# Designing a minibinder for an archaeal FeoA-like protein

The target is an archaeal ferrous iron transporter FeoA-like domain-containing protein.

Target sequence: MKEKPIPLTQLPTNQRGKIISLDGGQGFKRRLRVMGIKEGQIIKIVTKQPFRGPITIAVFGCQMTLGRGMADKITVEVI

Starting binder: SEEYVEFPVRYRDRYGVRTYNVRVFKDVPASDRLLREMIRIFLENADKENVREHKYLDERSGNIYILRLFERGGRLFIDITMYSDDDDQ

Structure prediction before any mutation:
């Protein structure tokens, strides 16, 4: 089943997605790789803080939180 | 660094109020507001999932904080450290 790619910020809570691109420079990509965020990984939205607050995701049984500005630069395919 | 500042944090879940002994290591540059936000989000998400480690990327600074929950001697601890690059060695 194929879905249109969307920014991570638009992935609903408790939904899984596959990371297909990171739209930023090498410093941005390196920081995300330290977090465990890279192309091809399956992630799930755990929570979204209100008033455009940060988003918590799960990757490989780890949880991580990042702001919506950075999350908007992460493109996922809904799965 | 082995040095840290320690303070208690009380958090209410569906079974009552528990006290966490938060230890902020001295090489962690975080404001009181940021610390409170990271701890709140961590405890909120730990209550939903069986997760003992959380990474927090602060968009303003670019710093990556690591929060770890563990129990020792019947007391709950949250250790807060900051990730440092290999070239900081």
């Amino acid at each position: 089943m194929k879905e249109k790619p969307i920014p991570l910020t638009q992935l609903p809570t408790n939904q899984r997605g596959k990371i297909i691109s990171l739209d930023g420079g090498q410093g941005f990509k390196r920081r995300l790789r330290v977090m465990g965020i890279k192309e091809g990984q399956i992630i799930k939205i755990v929570t979204k803080q209100p008033f455009r607050g940060p988003i918590t995701i799960a990757v490989f049984g780890c949880q991580m939180t990042l702001g919506r500005g950075m999350a908007d630069k992460i493109t996922v395919e809904v799965i | 660094s082995e040095e840290y500042v320690e303070f208690p944090v009380r958090y209410r879940d569906r079974y009552g109020v528990r006290t966490y002994n938060v230890r902020v290591f001295k090489d962690v540059p975080a404001s009181d507001r940021l610390l409170r936000e990271m701890i709140r989000i961590f405890l909120e998400n730990a209550d939903k999932e069986n997760v003992r480690e959380h990474k927090y990327l602060d968009e303003r600074s670019g710093n990556i904080y690591i929060l770890r929950l563990f129990e020792r001697g019947g007391r709950l601890f949250i250790d807060i450290t900051m990730y440092s690059d290999d070239d900081d060695q």

All structures and binding effects here are computed, and none is measured experimentally.

## Helix 1, strand 3 and the loop between them

Step 1. What do I41Y and A46H do together? In the binder, Ile41 on helix 1 rests against target Gln49, while loop residue Ala46 grazes target Gln63.

Prediction: The pair is heavily disfavored, and the starting design remains the reference. No reliable pose emerges. Crowding by either new ring is plausible, but their effects cannot be separated.

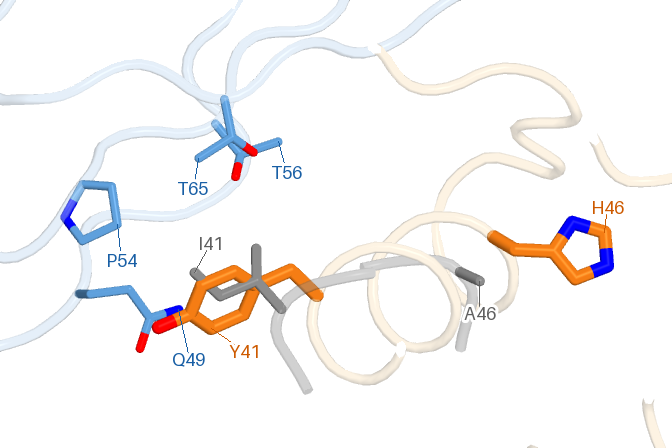
I41Y and A46H near target Gln49, Pro54, Thr56 and Thr65, with old side chains gray, new ones orange and target residues blue. Only one of the repeated predictions is pictured each time, with dashes for its possible hydrogen bonds; the text counts only contacts that most of the models share.

Step 2. What follows from reversing a charge on strand 3 with K55E? Binder Lys55 hydrogen-bonds to the backbone of target Val34, lies against Met35 and pairs backbones with Gln63 and Thr65.

Prediction: Predicted affinity falls sharply. Glu55 keeps only the backbone pairing, probably because a carboxylate cannot donate lysine's hydrogen bond to a backbone carbonyl.

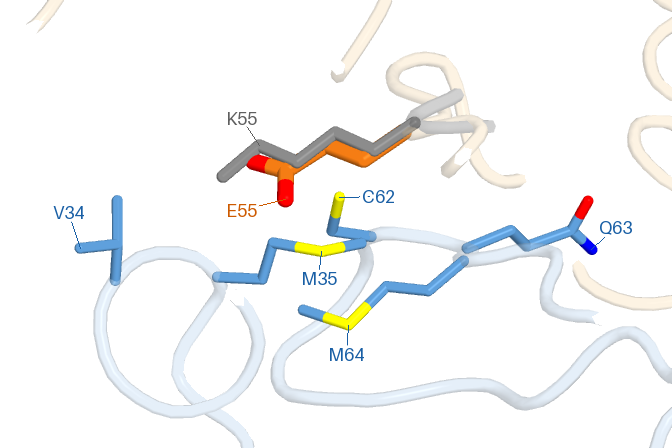
K55E beside target Val34, Met35 and Gln63.

Step 3. How does the neighboring replacement H54L fare? Binder His54 contacts target Gln63, Met64 and Thr65, hydrogen-bonding to the last.

Prediction: It is predicted to weaken binding. Leucine keeps the packing but loses the hydrogen bond, and binder Glu49 loses its salt bridge to target Lys44. Leucine's shape may unsettle the surrounding interface.

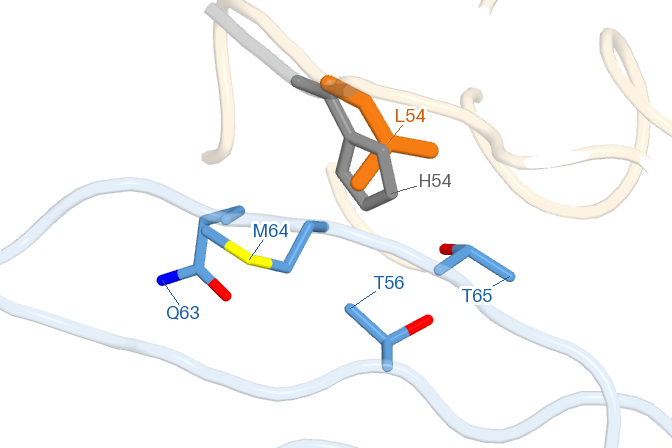
H54L beside target Gln63, Met64 and Thr65.

Step 4. What about V51S with E53R? The binder's loop residue Val51 leans on target Gln63, which Glu53 on strand 3 only brushes.

Prediction: This design is predicted to bind more tightly and becomes the reference. Both positions keep their contacts, and binder Glu49 now also meets target Gln63. A small polar serine may help the loop settle, though this step cannot credit either replacement.

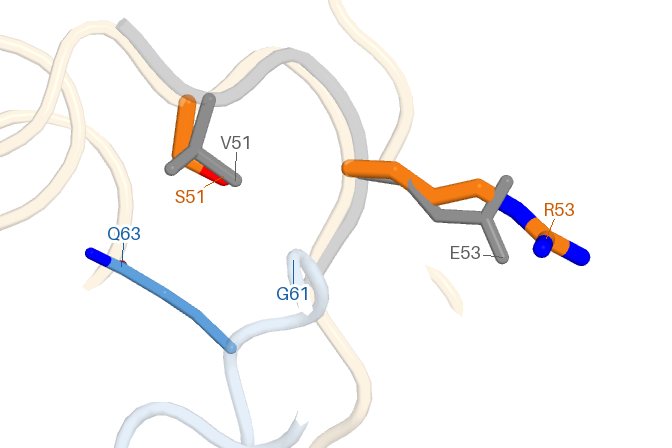
V51S and E53R near target Gly61 and Gln63.

Step 5. What happens with I41T? In the reference, binder Ile41 touches both Gln49 and Thr65 of the target.

Prediction: The calculation strongly disfavors it. Thr41 retains Thr65 but loses Gln49, suggesting that the smaller, more polar side chain underfills this space.

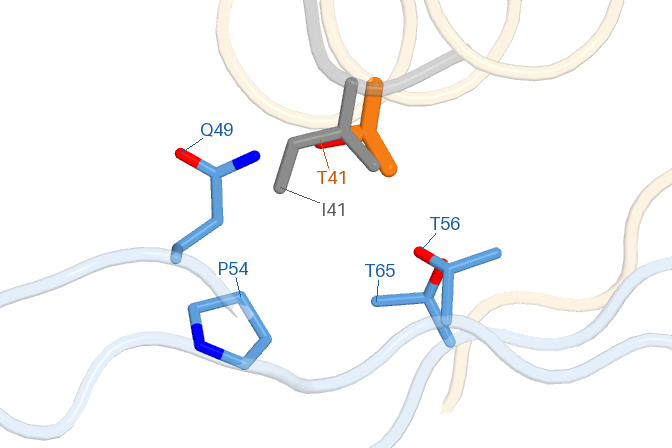
I41T among target Gln49, Pro54, Thr56 and Thr65.

Step 6. How do R40H and L57A compare with the reference? Binder Arg40, on helix 1, hydrogen-bonds to target Gln49. Binder Leu57, on strand 3, touches target Arg31, Met35 and Met70 and pairs backbones with Thr65.

Prediction: Predicted affinity hardly moves, so neither is kept. His40 has no lasting target contact, while Ala57 gives up only Arg31. The lost contacts appear dispensable.

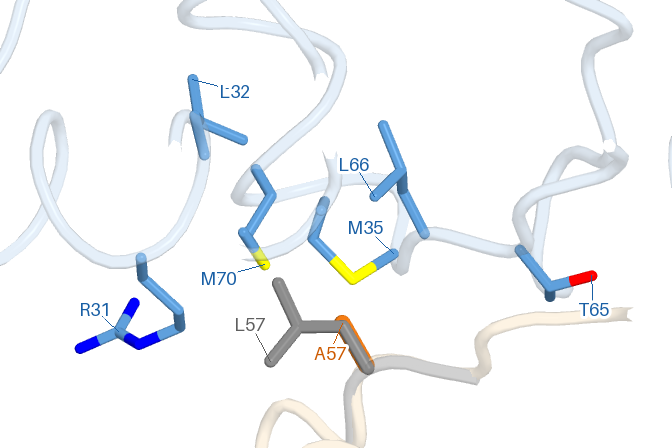
L57A near target Arg31, Met35, Thr65 and Met70.

## The loops and strands 3 and 4

Step 7. What do the loop replacements E49D and E59W do? Binder Glu49 forms a salt bridge with target Lys44 and touches Val46 and Gln63. Binder Glu59 lies against target Gly69 and Met70.

Prediction: The variant is predicted to bind much more weakly. Asp49 holds just a hydrogen bond to Gln63, and Trp59 touches only Met70. Aspartate may be too short to reach Lys44, or tryptophan too bulky for its site.

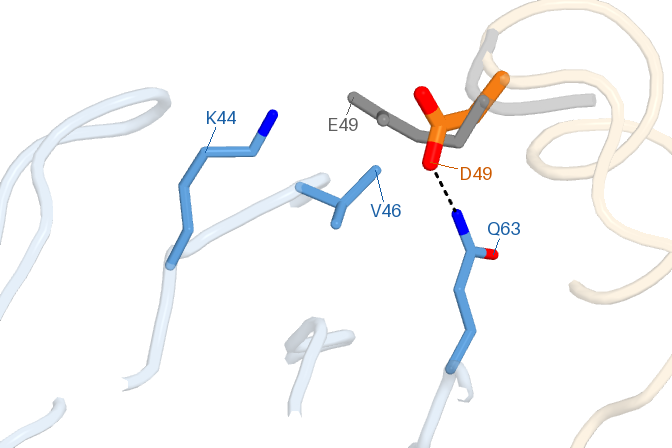
E49D near target Lys44, Val46 and Gln63.

Step 8. What does H54A do, removing the binder ring that contacts target Gln63, Met64 and Thr65?

Prediction: The calculation is essentially indifferent, and His54 stays. Ala54 touches only Gln63, which binder Phe42 and Asn45 now also reach, perhaps compensating. The lost hydrogen bond to Thr65 therefore seems insufficient to explain leucine's earlier penalty.

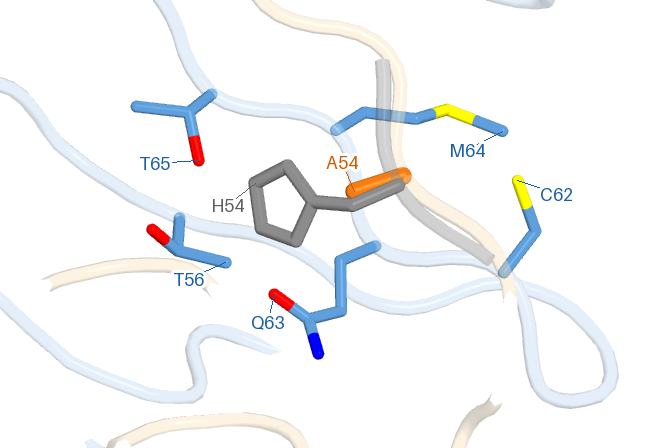
H54A beside target Gln63, Met64 and Thr65.

Step 9. Does R14A matter, given that binder Arg14 sits in a loop without persistent target contact?

Prediction: Predicted binding is about the same, and the replacement is not adopted. Alanine makes no steady contact either, consistent with a position outside the interface.

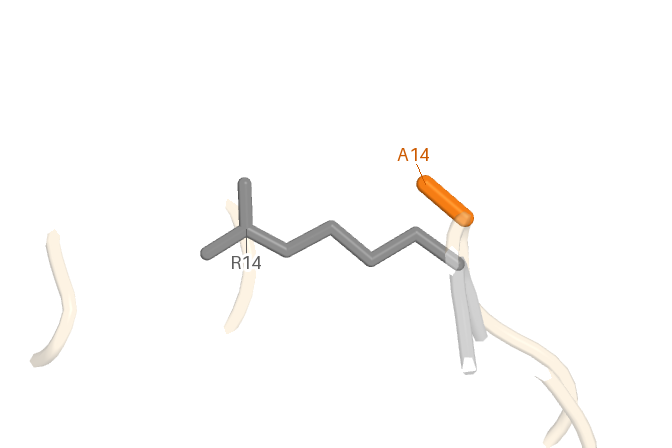
R14A, with no target residue near enough to draw.

Step 10. What is the effect of I64Q on strand 4? Binder Ile64 nestles against Arg31, Val34 and Met35 on a target helix.

Prediction: Predicted affinity drops steeply. Gln64 retains only Met35, binder Lys55 shifts its hydrogen bond from target Val34 to Met35, and binder Gly62 loses its backbone bond to target Arg31. A polar amide probably suits this largely hydrophobic patch poorly.

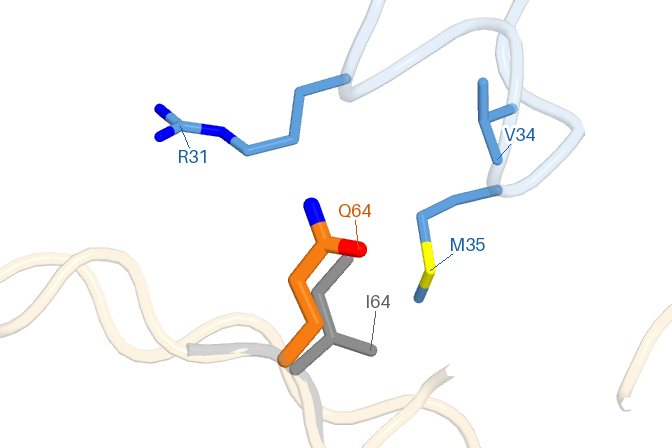
I64Q facing target Arg31, Val34 and Met35.

## Around target Gln49, Thr56 and Gln63

Step 11. How does E37K combine with H54V? Binder Glu37, on helix 1, skims target Pro54, while binder His54 spans target Gln63 to Thr65.

Prediction: Together they are predicted to weaken binding greatly. Lys37 settles against Pro54, but Val54 loses Thr65, and the salt bridge to target Lys44 disappears. As with leucine, a branched side chain may disturb the fit, although the charge reversal could also be responsible.

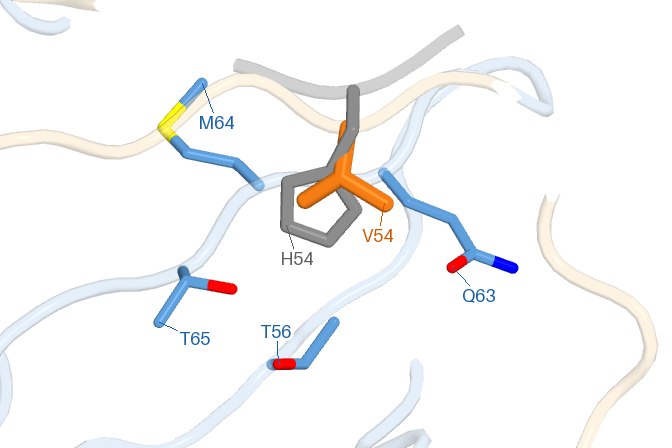
H54V near target Thr56, Gln63, Met64 and Thr65.

Step 12. And E44P with H54N? Binder Glu44, on helix 1, hydrogen-bonds to target Gln49, as binder His54 does to target Thr65.

Prediction: This combination is strongly disfavored and yields no trustworthy pose. Proline lacks a backbone amide hydrogen and may distort the helix, but asparagine's share is unknown.

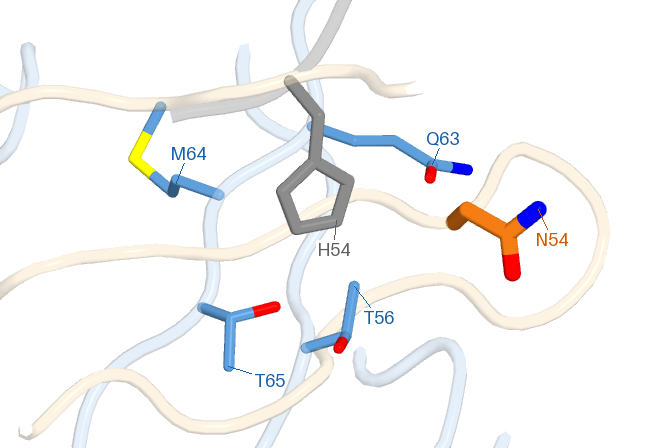
H54N laid onto the earlier design's pose, near target Gln63, Met64 and Thr65.

Step 13. What if R53E restores the binder's original glutamate, where Arg53 just grazes target Gln63?

Prediction: Predicted affinity is about level, and the reference keeps Arg53. Glutamate makes the same faint contact. Charge here seems unimportant, pointing to V51S as the likelier source of the gain in step 4.

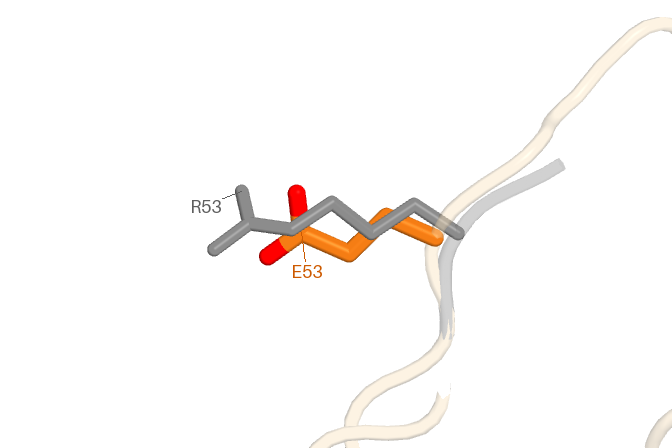
R53E, with no target residue close enough to show.

Step 14. What comes of N45S on helix 1? Binder Asn45 contacts target Val46, Thr47 and Thr56, hydrogen-bonding to both threonines.

Prediction: The calculation has no clear preference, so Asn45 remains. Serine merely brushes Val46, Thr56 and Gln63, suggesting that asparagine's hydrogen bonds add little net benefit.

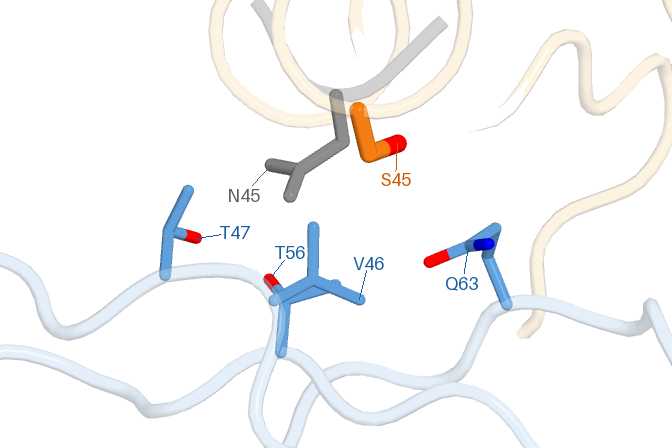
N45S among target Val46, Thr47, Thr56 and Gln63.

Step 15. What about E37G with N45Q? Binder Glu37 lightly touches target Pro54, and binder Asn45 bonds to target Thr47 and Thr56.

Prediction: The variant is predicted to bind more weakly. Gly37 has no steady contact, Gln45 bonds to Thr47 and touches Thr56 and Gln63, and the salt bridge to target Lys44 is lost. Glycine may loosen the helix, or the longer glutamine may displace the following loop.

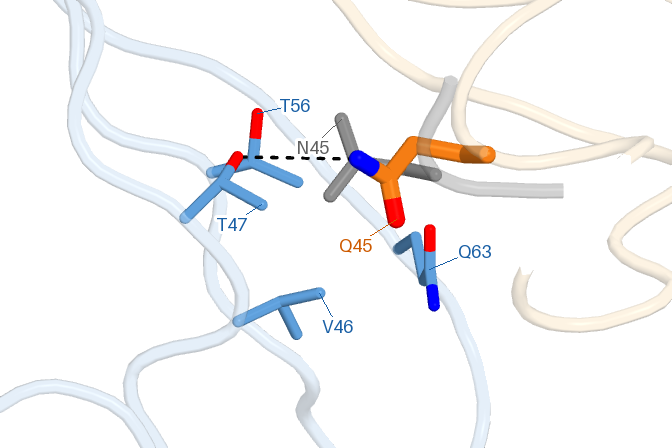
N45Q among target Val46, Thr47, Thr56 and Gln63.

Step 16. What does A46L do in the binder loop, where alanine makes only glancing contact with target Gln63?

Prediction: It is predicted to strengthen binding and becomes the reference. Leu46 itself has no steady target contact, and binder Asn45 loses packing. However, binder Glu49 gains a backbone hydrogen bond to target Gln63, and binder Asn50 meets target Gly61 and Cys62. Leucine probably acts indirectly by reshaping the loop.

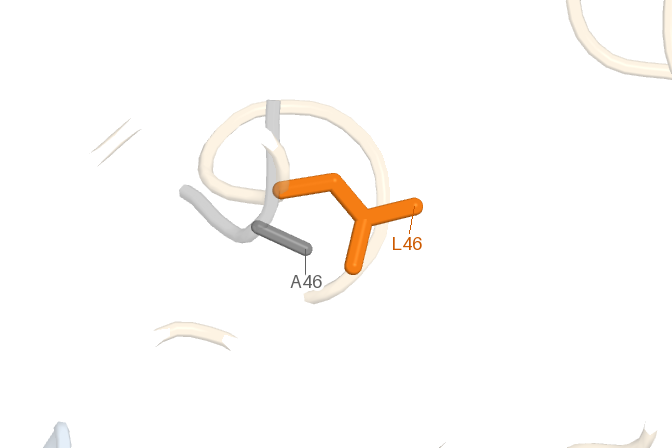
A46L, with no target residue within drawing range.

## What the target wants from a binder

The best design overall carries A46L, V51S and E53R. Its modelled interface is confident, and the calculation favors it over the start by a wide margin.

Final binder: SEEYVEFPVRYRDRYGVRTYNVRVFKDVPASDRLLREMIRIFLENLDKENSRRHKYLDERSGNIYILRLFERGGRLFIDITMYSDDDDQ

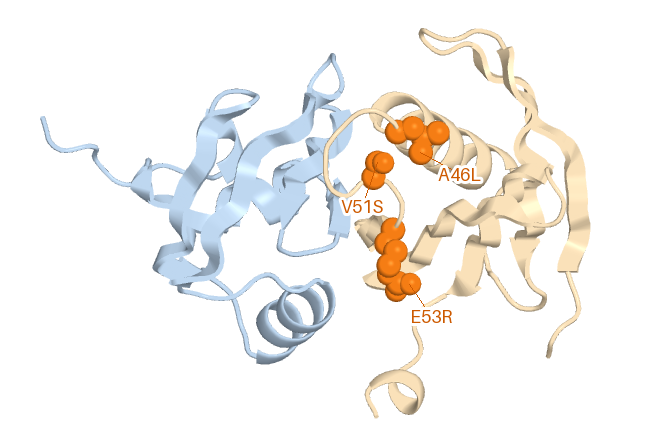
The final complex, with the target pale blue, the binder pale orange and side chains that differ from the start as orange spheres.

The predictions favor a binder strand that pairs its backbone with target Gln63 and Thr65, supported by well-fitted side chains. The clearest preferences are hydrophobic Ile64 against target Arg31, Val34 and Met35, Lys55 donating a hydrogen bond to the backbone of target Val34, and Ile41 filling the space by target Gln49 and Thr65. Polar replacements at binder positions 41 and 64, and an acidic one at 55, are best avoided.

In the loop after helix 1, the calculation favors Leu46 and probably Ser51, apparently for how they position their neighbors. Binder Glu49 also seems worth keeping, since several disfavored variants lose its salt bridge to target Lys44.

Binder position 54 accepts histidine or alanine, while leucine is disfavored. Positions 14, 40, 45, 53 and 57 tolerate at least one alternative. Helix-disrupting proline or glycine in helix 1 and tryptophan at 59 call for caution, though each appears only alongside another replacement.